Student: The target is gamma-glutamylcyclotransferase from Ruficoccus: MRVFVYGTLKPGGFYWPRYAEGKVTAHQPARTRGLLYHLPAGYPALTEGEGWARGTLLTLKDEAALAGFDELEGYRIGRPPEQNDYQRRKVECEDEHGNSLGPVWAYLMLPEKVREMGGIRIHADTWTGPPV

The starting antibody Fv is: VH: EVQLQQSGPELVQPGASVKISCKTSGYRLSTRIIHWVKQSHGKSLEWIGGIDSLIGLTSYKQSFKDKATLTVDKSSSTAYMELNSLTSEDSAVYYCATQLARYWGQGTLVTVSA VL: DILLTQSPAILSVSPGERVSFSCRASQSTNGYLHWFQQRINGSPRLLIEYVSRLGSGIPSRFSGSGSGTDFTLTINSVESEDIADYYCQQNNIFKSTFGSGTKLEIK

Predicted structure:
């Protein structure tokens, strides 16, 4: 189970100790295509689109670790996408050198939900907090 | 529109406990994390702690760890704060607020008197 | 934890004057610095989020600035309805700290 993370679940992120520590067997820097936003609620969102988002590719110990991430991200299998906070989808990931790491899970937000939340476009490829 | 409605004022005796409610309505992403804030009469705002209403995870200011307990009832969209072992120093207005304090409850006056 | 120091404790100005409120953090807030107004007997009201972003419905005479550890709230031309206490707040995803507040009085 591999998951690309770009926000609070990155190593050193707020939710790492509770959801990832002891449940991640490997991690490496990675990037994926998409548009990054800072939400006024305090955390980031990634949408589909022409851009890059840098983060961390996590290898999870088991399916229980992935289920924990789903809970944290407000995603449930079979629930209509507009009722989820984030939608879990397969994305193509690359390492720092542009080599393919293959398809991995990532949590994306619907563009209309980002707009409704007042999302602020991050033109850099990395979320490190609100754009200033 | 997001609204936070708090329970009414409390008059309690020293040593007792009180439980304050904060019912949320409006967009759920805007009300996921609920913070609690103390304001003694004529004093500044003091953060007590916060709770993630989706997963139940709590964070407390160190000085409130043994004083306050935050819980949530997801079925009623209601967050709760219980204050234990009340003293006159706990007399204050208590607010709930959304995760970046964009929306605030009306406040709950707690008066501790012998 | 981050300590927020507001100065001065009281500002006394005449209507129409420009006034500035100071907030200093003990360490970087990473842009998670917000400003609130509290009128007597009222709940706090968001004025500025993320250092400089005006809150919804807030008059344009309010503005915020700063970076790192030093932040300023400015009222360009004070009106009588601006009599209130003003607080800065560090608030990221899950932790929060308030400054001690500055009272604005009208002469």
């Amino acid at each position: 189970m591999r998951v690309f993370v770009y926000g609070t679940l990155k190593p050193g992120g707020f939710y790492w100790p509770r959801y990832a520590e002891g449940k991640v067997t490997a991690h490496q820097p990675a990037r994926t295509r998409g548009l990054l936003y800072h939400l006024p609620a305090g955390y980031p969102a990634l949408t589909e689109g022409e851009g890059w988002a840098r983060g961390t590719l996590l290898t999870l110990k088991d399916e229980a670790a992935l289920a924990g991430f789903d809970e944290l991200e407000g995603y449930r299998i079979g629930r209509p996408p507009e009722q989820n906070d984030y939608q879990r989808r397969k994305v193509e990931c690359e390492d720092e050198h542009g080599n393919s790491l293959g398809p991995v899970w990532a949590y994306l937000m619907l563009p209309e939900k980002v707009r409704e939340m007042g999302g602020i476009r991050i033109h850099a490829d990395t979320w490190t907090g609100p754009p200033v | 529109e997001v609204q936070l409605q708090q329970s009414g004022p409390e008059l309690v005796q020293p040593g007792a406990s009180v439980k304050i409610s904060c019912k949320t309505s409006g967009y759920r992403l805007s009300t996921r994390i609920i913070h609690w804030v103390k304001q003694s009469h004529g004093k500044s705002l003091e953060w007590i702690g916060g709770i993630d209403s989706l997963i139940g995870l709590t964070s407390y200011k160190q000085s409130f760890k043994d004083k306050a307990t935050l819980t949530v009832d997801k079925s009623s969209s209601t967050a709760y704060m219980e204050l234990n072992s009340l003293t006159s120093e706990d007399s204050a207005v208590y607010y709930c607020a959304t995760q970046l304090a964009r929306y605030w409850g009306q406040g709950t006056l707690v008066t501790v008197s012998a | 934890d981050i300590l927020l120091t507001q100065s001065p404790a009281i500002l006394s100005v005449s209507p129409g004057e420009r006034v500035s409120f100071s907030c200093r953090a003990s360490q970087s807030t990473n842009g998670y610095l917000h400003w609130f107004q509290q009128r007597i007997n009222g709940s706090p009201r968001l004025l500025i989020e993320y250092v400089s972003r005006l809150g919804s419905g807030i008059p344009s005479r309010f503005s915020g600035s700063g970076s790192g550890t030093d932040f300023t709230l400015t009222i360009n031309s004070v009106e009588s309805e601006d009599i209130a206490d003003y607080y800065c707040q560090q608030n990221n995803i899950f932790k929060s700290t308030f400054g001690s507040g500055t009272k604005l009085e009208i002469k």

How does it sit?

Tutor: All structures and binding outcomes here are computed predictions, not laboratory measurements. Numbering runs sequentially along each chain.

Heavy-chain Leu29 rests against target Asp85, Lys113 and Met117, while heavy-chain Ile55 and Leu57 cover target Tyr15, Arg18, Tyr19, Glu71 and Leu72. Light-chain Tyr32 and Tyr50 meet target His38 and Pro130. Each variant is compared with the template, the best design so far.

Student: How does predicted affinity change with heavy-chain leucine 29 to proline, leucine 54 to tyrosine and leucine 57 to valine?

Tutor: It falls. Heavy-chain Pro29 keeps only target Met117, Val57 loses target Tyr15, and Tyr54 finds no stable partner. Reduced packing is a plausible cause.

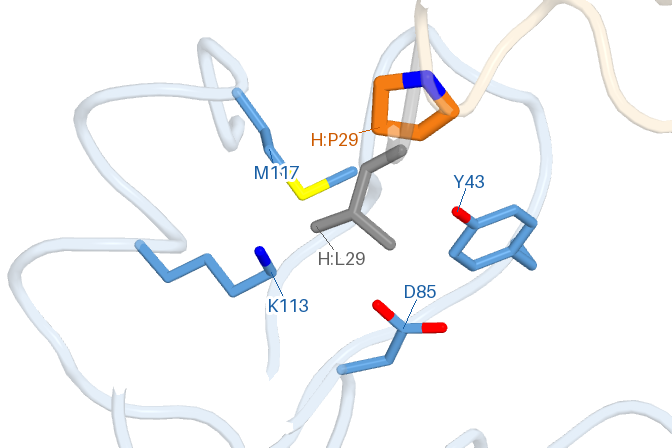
Heavy-chain leucine 29 to proline is shown with the old side chain gray, the new orange, and target Asp85, Lys113 and Met117 blue. Each close-up shows one of several predicted models, with close polar atoms joined by dashes; the text counts only contacts that most of the models share.

Student: Do heavy-chain arginine 32 to phenylalanine and leucine 54 to serine improve recognition?

Tutor: No, predicted recognition worsens sharply, and no reliable pose emerges. Phenylalanine cannot reproduce the arginine's salt bridge to target Asp85 or its hydrogen bond to the target Leu72 backbone, which may contribute.

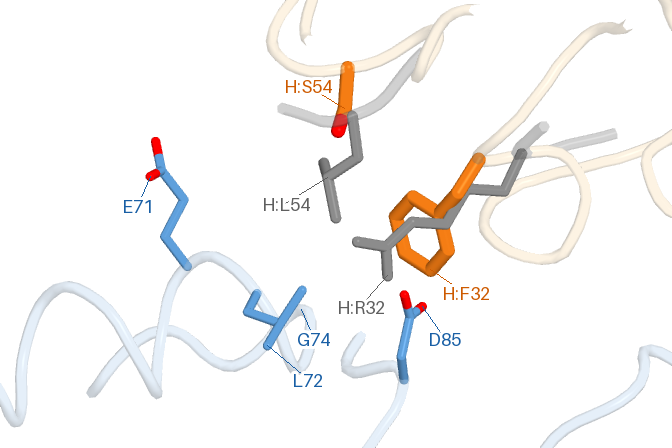
Heavy-chain arginine 32 to phenylalanine and leucine 54 to serine are overlaid on the earlier pose near target Leu72 and Asp85.

Student: Suppose I claim that heavy-chain leucine 54 to serine with leucine 57 to valine binds better. Do you agree?

Tutor: I disagree; it is predicted to bind far worse, with an uncertain placement. Heavy-chain Leu54 only grazes the target, while Leu57 lies against target Tyr15 and Arg18. Both serine-bearing variants fare badly, but neither isolates that replacement.

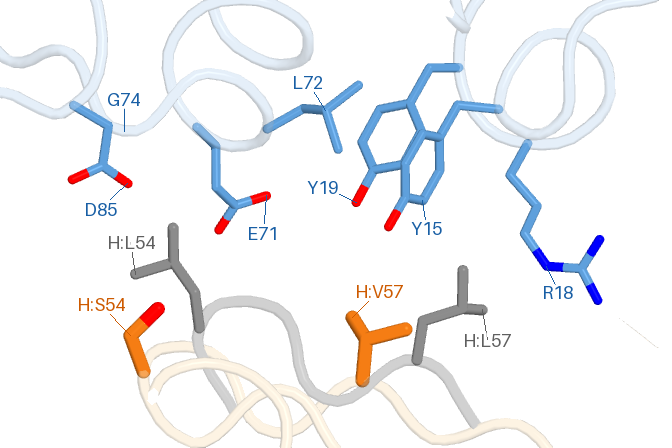
Heavy-chain leucine 57 to valine and leucine 54 to serine are overlaid on the earlier pose near target Tyr15, Arg18 and Glu71.

Student: Describe the effect of heavy-chain leucine 29 to tyrosine with light-chain arginine 53 to isoleucine and phenylalanine 94 to valine.

Tutor: Predicted affinity falls. The tyrosine trades target Asp85 and Met117 for Glu116, the isoleucine loses target Ile120, and the valine keeps target Phe14. A new salt bridge from heavy-chain Arg28 to target Glu116 apparently cannot compensate.

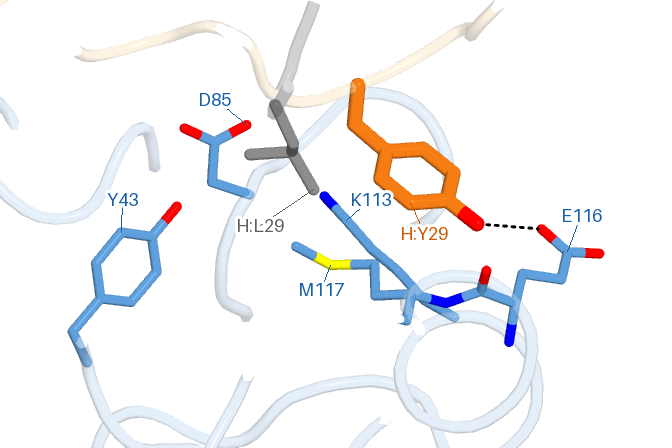
Heavy-chain leucine 29 to tyrosine appears with target Asp85, Lys113, Glu116 and Met117.

Student: Do light-chain glycine 31 to glutamate and arginine 53 to glycine improve recognition?

Tutor: No, modelled recognition is far worse. Glycine removes the side chain that meets target Ile120, and glutamate adds bulk and charge near target Pro130. Without a dependable pose, either explanation is tentative.

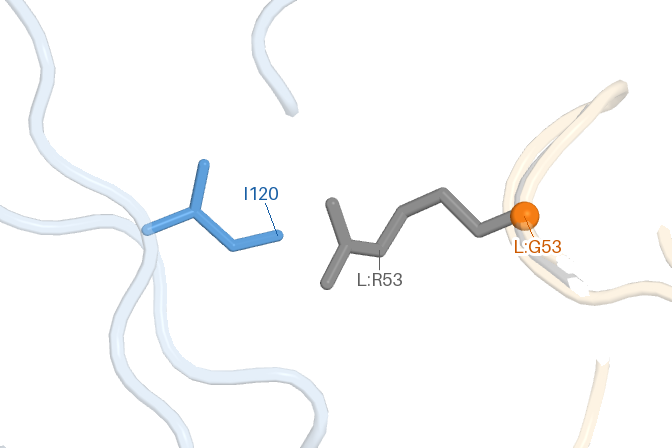
Light-chain arginine 53 to glycine is overlaid on the earlier pose beside target Ile120.

Student: Heavy-chain leucine 29 to methionine with leucine 57 to isoleucine makes a better binder: agree or disagree?

Tutor: Disagree; predicted binding is about equal, so the template stays. Methionine exchanges target Lys113 for Met109, and isoleucine adds target Tyr19, while heavy-chain Gln99 loses its hydrogen bond to target Ala41. These similarly sized hydrophobic residues seem tolerated.

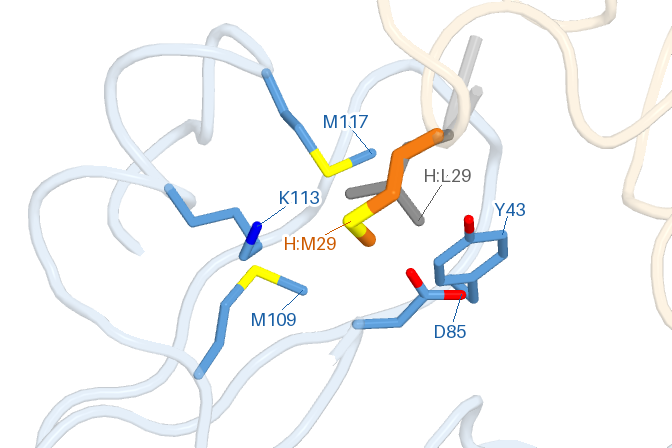
Heavy-chain leucine 29 to methionine appears with target Asp85, Met109, Lys113 and Met117.

Student: What happens with light-chain glycine 31 to serine and isoleucine 93 to glutamate?

Tutor: Predicted affinity drops steeply. The serine remains peripheral, but the glutamate gives up the isoleucine's packing against target Gly42 and Tyr43. A charge probably suits that uncharged patch poorly.

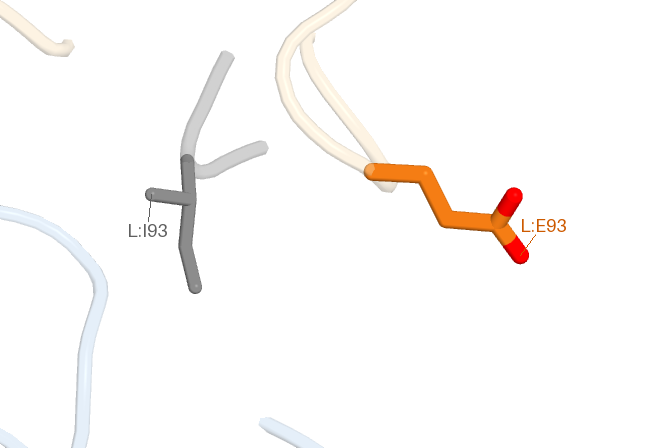
Light-chain isoleucine 93 to glutamate is shown with the old binder overlaid on the new pose.

Student: Does heavy-chain leucine 57 to phenylalanine, with light-chain tyrosine 32 to phenylalanine and isoleucine 93 to threonine, improve recognition?

Tutor: No, predicted recognition worsens greatly. Light-chain Phe32 lacks the hydroxyl for bonding to the target Gly42 backbone, light-chain Thr93 leaves target Gly42 and Tyr43, and heavy-chain Phe57 loses target Tyr15. The whole pose shifts, making blame hard to assign.

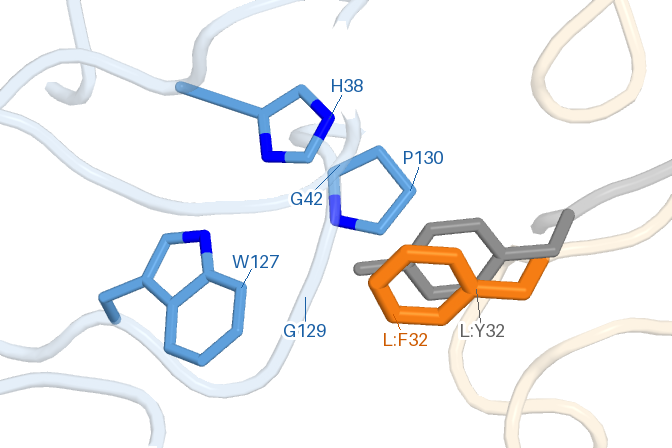
Light-chain tyrosine 32 to phenylalanine appears with target His38, Gly42 and Pro130.

Student: Would you agree that heavy-chain isoleucine 55 to valine with light-chain tyrosine 32 to tryptophan binds better?

Tutor: Yes, it is predicted to, and it becomes the template. Tryptophan forfeits the hydrogen bond to target Gly42 but keeps the tyrosine's packing and reaches target Trp127, plausibly through its broader ring. Valine retains target Tyr19 and Glu71 while easing off Leu72.

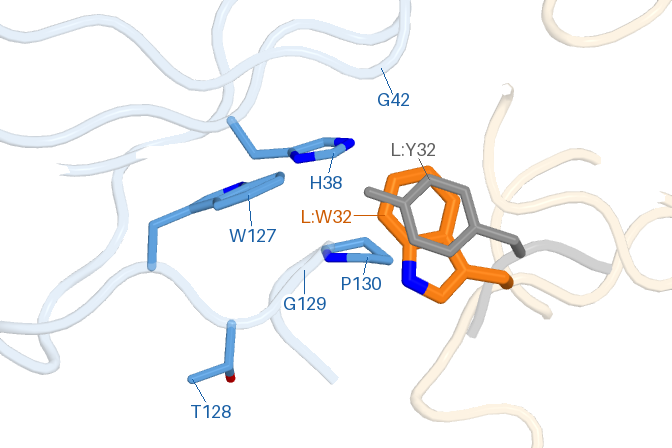
Light-chain tyrosine 32 to tryptophan appears with target His38, Gly42, Trp127 and Pro130.

Student: Describe the effect of heavy-chain serine 30 to arginine and isoleucine 33 to phenylalanine with light-chain isoleucine 93 to asparagine.

Tutor: Predicted affinity rises, and all three enter the template. Heavy-chain Phe33 settles against target Tyr43, which its predecessor only brushes. Light-chain Asn93 swaps packing for a hydrogen bond to the target Ala41 backbone. The arginine has no consistent contact here. Individual contributions remain unresolved.

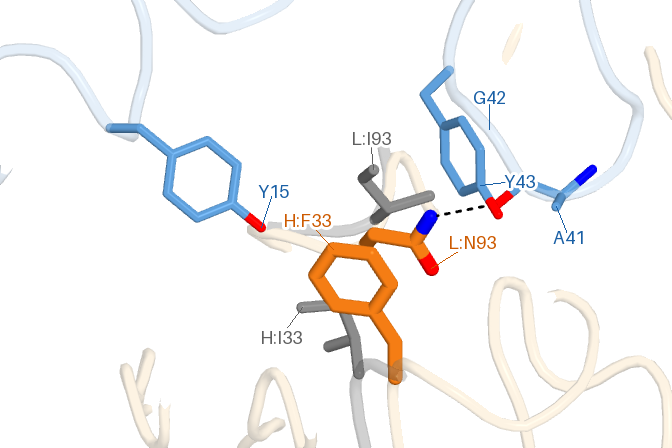
Light-chain isoleucine 93 to asparagine and heavy-chain isoleucine 33 to phenylalanine appear with target Ala41, Gly42 and Tyr43.

Student: Does heavy-chain glutamine 99 to serine improve recognition?

Tutor: Yes, predicted recognition improves, and serine joins the template. Both residues touch target Ala41, and a seemingly marginal contact between heavy-chain Val55 and target Leu72 drops away. The smaller side chain may fit more easily, but the contacts do not explain the gain.

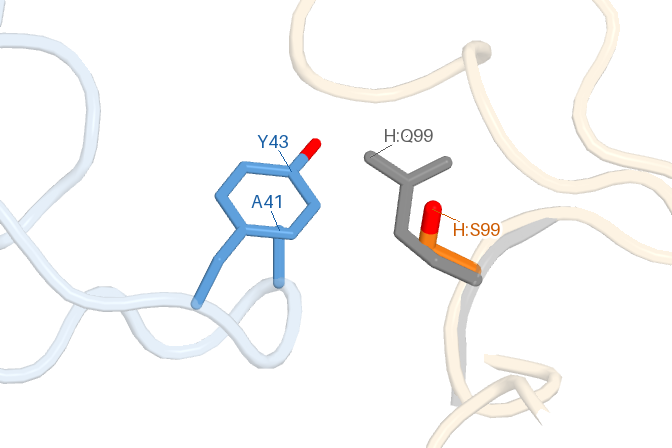
Heavy-chain glutamine 99 to serine appears with target Ala41 and Tyr43.

Student: Light-chain asparagine 93 to phenylalanine makes a better binder: agree or disagree?

Tutor: Disagree; predicted binding is far worse. The ring lies against target Gly42 and Tyr43, but the hydrogen bond to target Ala41 disappears, as does heavy-chain Ser99's contact there. A compact amide able to bond with the backbone seems more valuable than bulk.

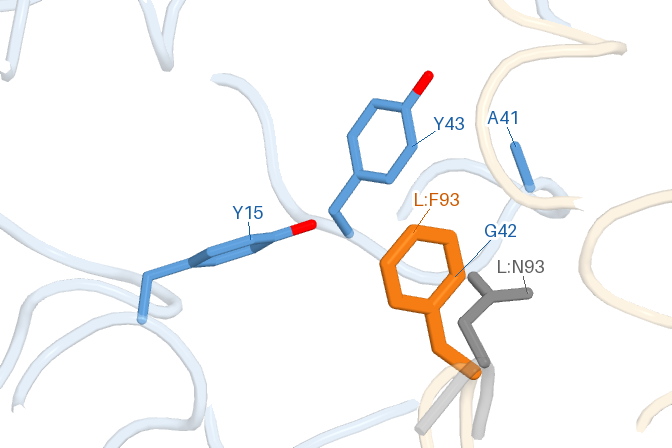
Light-chain asparagine 93 to phenylalanine appears with target Ala41, Gly42 and Tyr43.

Student: How does predicted affinity respond to heavy-chain valine 55 to isoleucine?

Tutor: It falls. Isoleucine keeps the valine's contacts and adds target Tyr15 and Leu72, so touching more is not necessarily better. Crowding is possible, though unproven. This lone reversal shows that valine is itself favored in this template.

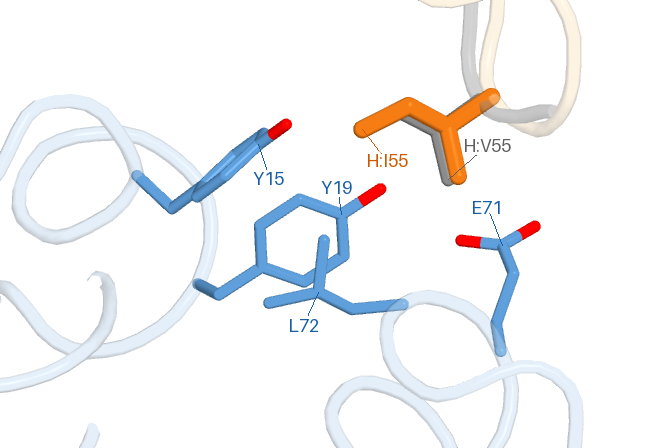
Heavy-chain valine 55 to isoleucine appears with target Tyr15, Tyr19, Glu71 and Leu72.

Student: Do heavy-chain valine 55 to isoleucine, leucine 57 to phenylalanine and leucine 100 to glycine improve recognition?

Tutor: No, computed recognition worsens. Isoleucine loses the valine's backbone hydrogen bond to target Arg18, glycine gives up packing against target Ala41, and phenylalanine keeps the leucine's partners. Since isoleucine is unfavorable alone, the cost of the others is unclear.

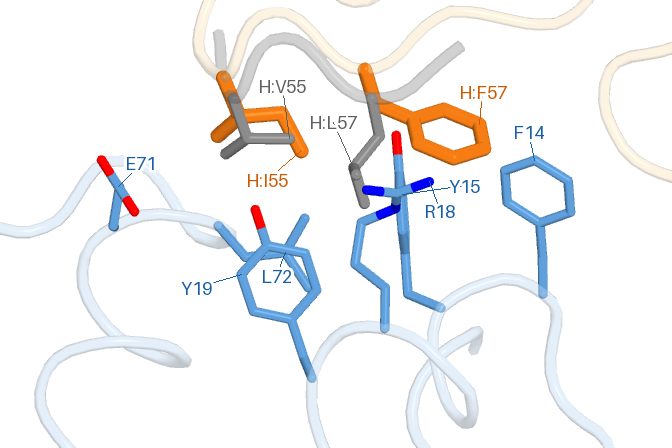
Heavy-chain valine 55 to isoleucine and leucine 57 to phenylalanine appear with target Phe14, Tyr15, Arg18 and Tyr19.

Student: Suppose I claim better binding for heavy-chain phenylalanine 33 to isoleucine and aspartate 52 to tyrosine with light-chain arginine 53 to leucine.

Tutor: I disagree; predicted binding is much worse, with no trustworthy pose. The original residues respectively meet target Tyr43, hydrogen-bond to target Tyr15 and rest on target Ile120. Disturbing any of these could matter.

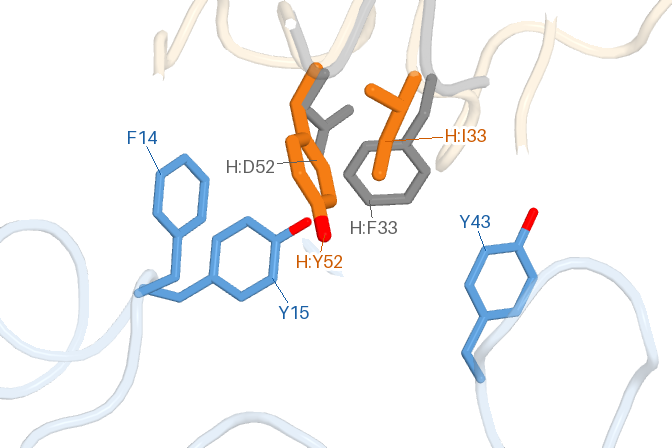
Heavy-chain aspartate 52 to tyrosine and phenylalanine 33 to isoleucine are overlaid on the earlier pose near target Phe14, Tyr15 and Tyr43.

Student: Which design comes out best overall?

Tutor: The template carrying heavy-chain Arg30, Phe33, Val55 and Ser99 with light-chain Trp32 and Asn93: VH: EVQLQQSGPELVQPGASVKISCKTSGYRLRTRFIHWVKQSHGKSLEWIGGIDSLVGLTSYKQSFKDKATLTVDKSSSTAYMELNSLTSEDSAVYYCATSLARYWGQGTLVTVSA VL: DILLTQSPAILSVSPGERVSFSCRASQSTNGWLHWFQQRINGSPRLLIEYVSRLGSGIPSRFSGSGSGTDFTLTINSVESEDIADYYCQQNNNFKSTFGSGTKLEIK

It is predicted to bind far better than the start, with a confidently modelled interface. Here heavy-chain Arg30 does engage, touching target Met117 and hydrogen-bonding to the target Glu116 backbone.

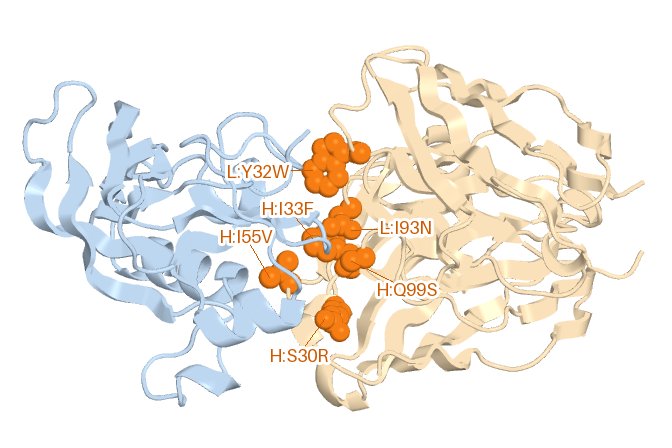
The final complex shows the target in pale blue, the binder in pale orange, and side chains changed from the start as orange spheres.

Student: What does this target want from a binder?

Tutor: In the light chain, the predictions favor aromatic Trp32 and Tyr50 against target His38 and Pro130, Phe94 against target Phe14, long Arg53 beside target Ile120, and the Asn93 amide bonding to the target Ala41 backbone.

In the heavy chain, they favor medium hydrophobic residues at 29 and 57, aromatic Phe33 on target Tyr43, compact Val55 and Ser99, and hydrogen bonds from Arg32 and Asp52 to target Leu72 and Tyr15.

They argue most directly against phenylalanine at light-chain 93 and against returning to isoleucine at heavy-chain 55 or glutamine at heavy-chain 99. Serine at heavy-chain 54, valine at heavy-chain 57, glutamate or threonine at light-chain 93, and removal of light-chain Arg53 also look risky, though that evidence comes only from combined replacements.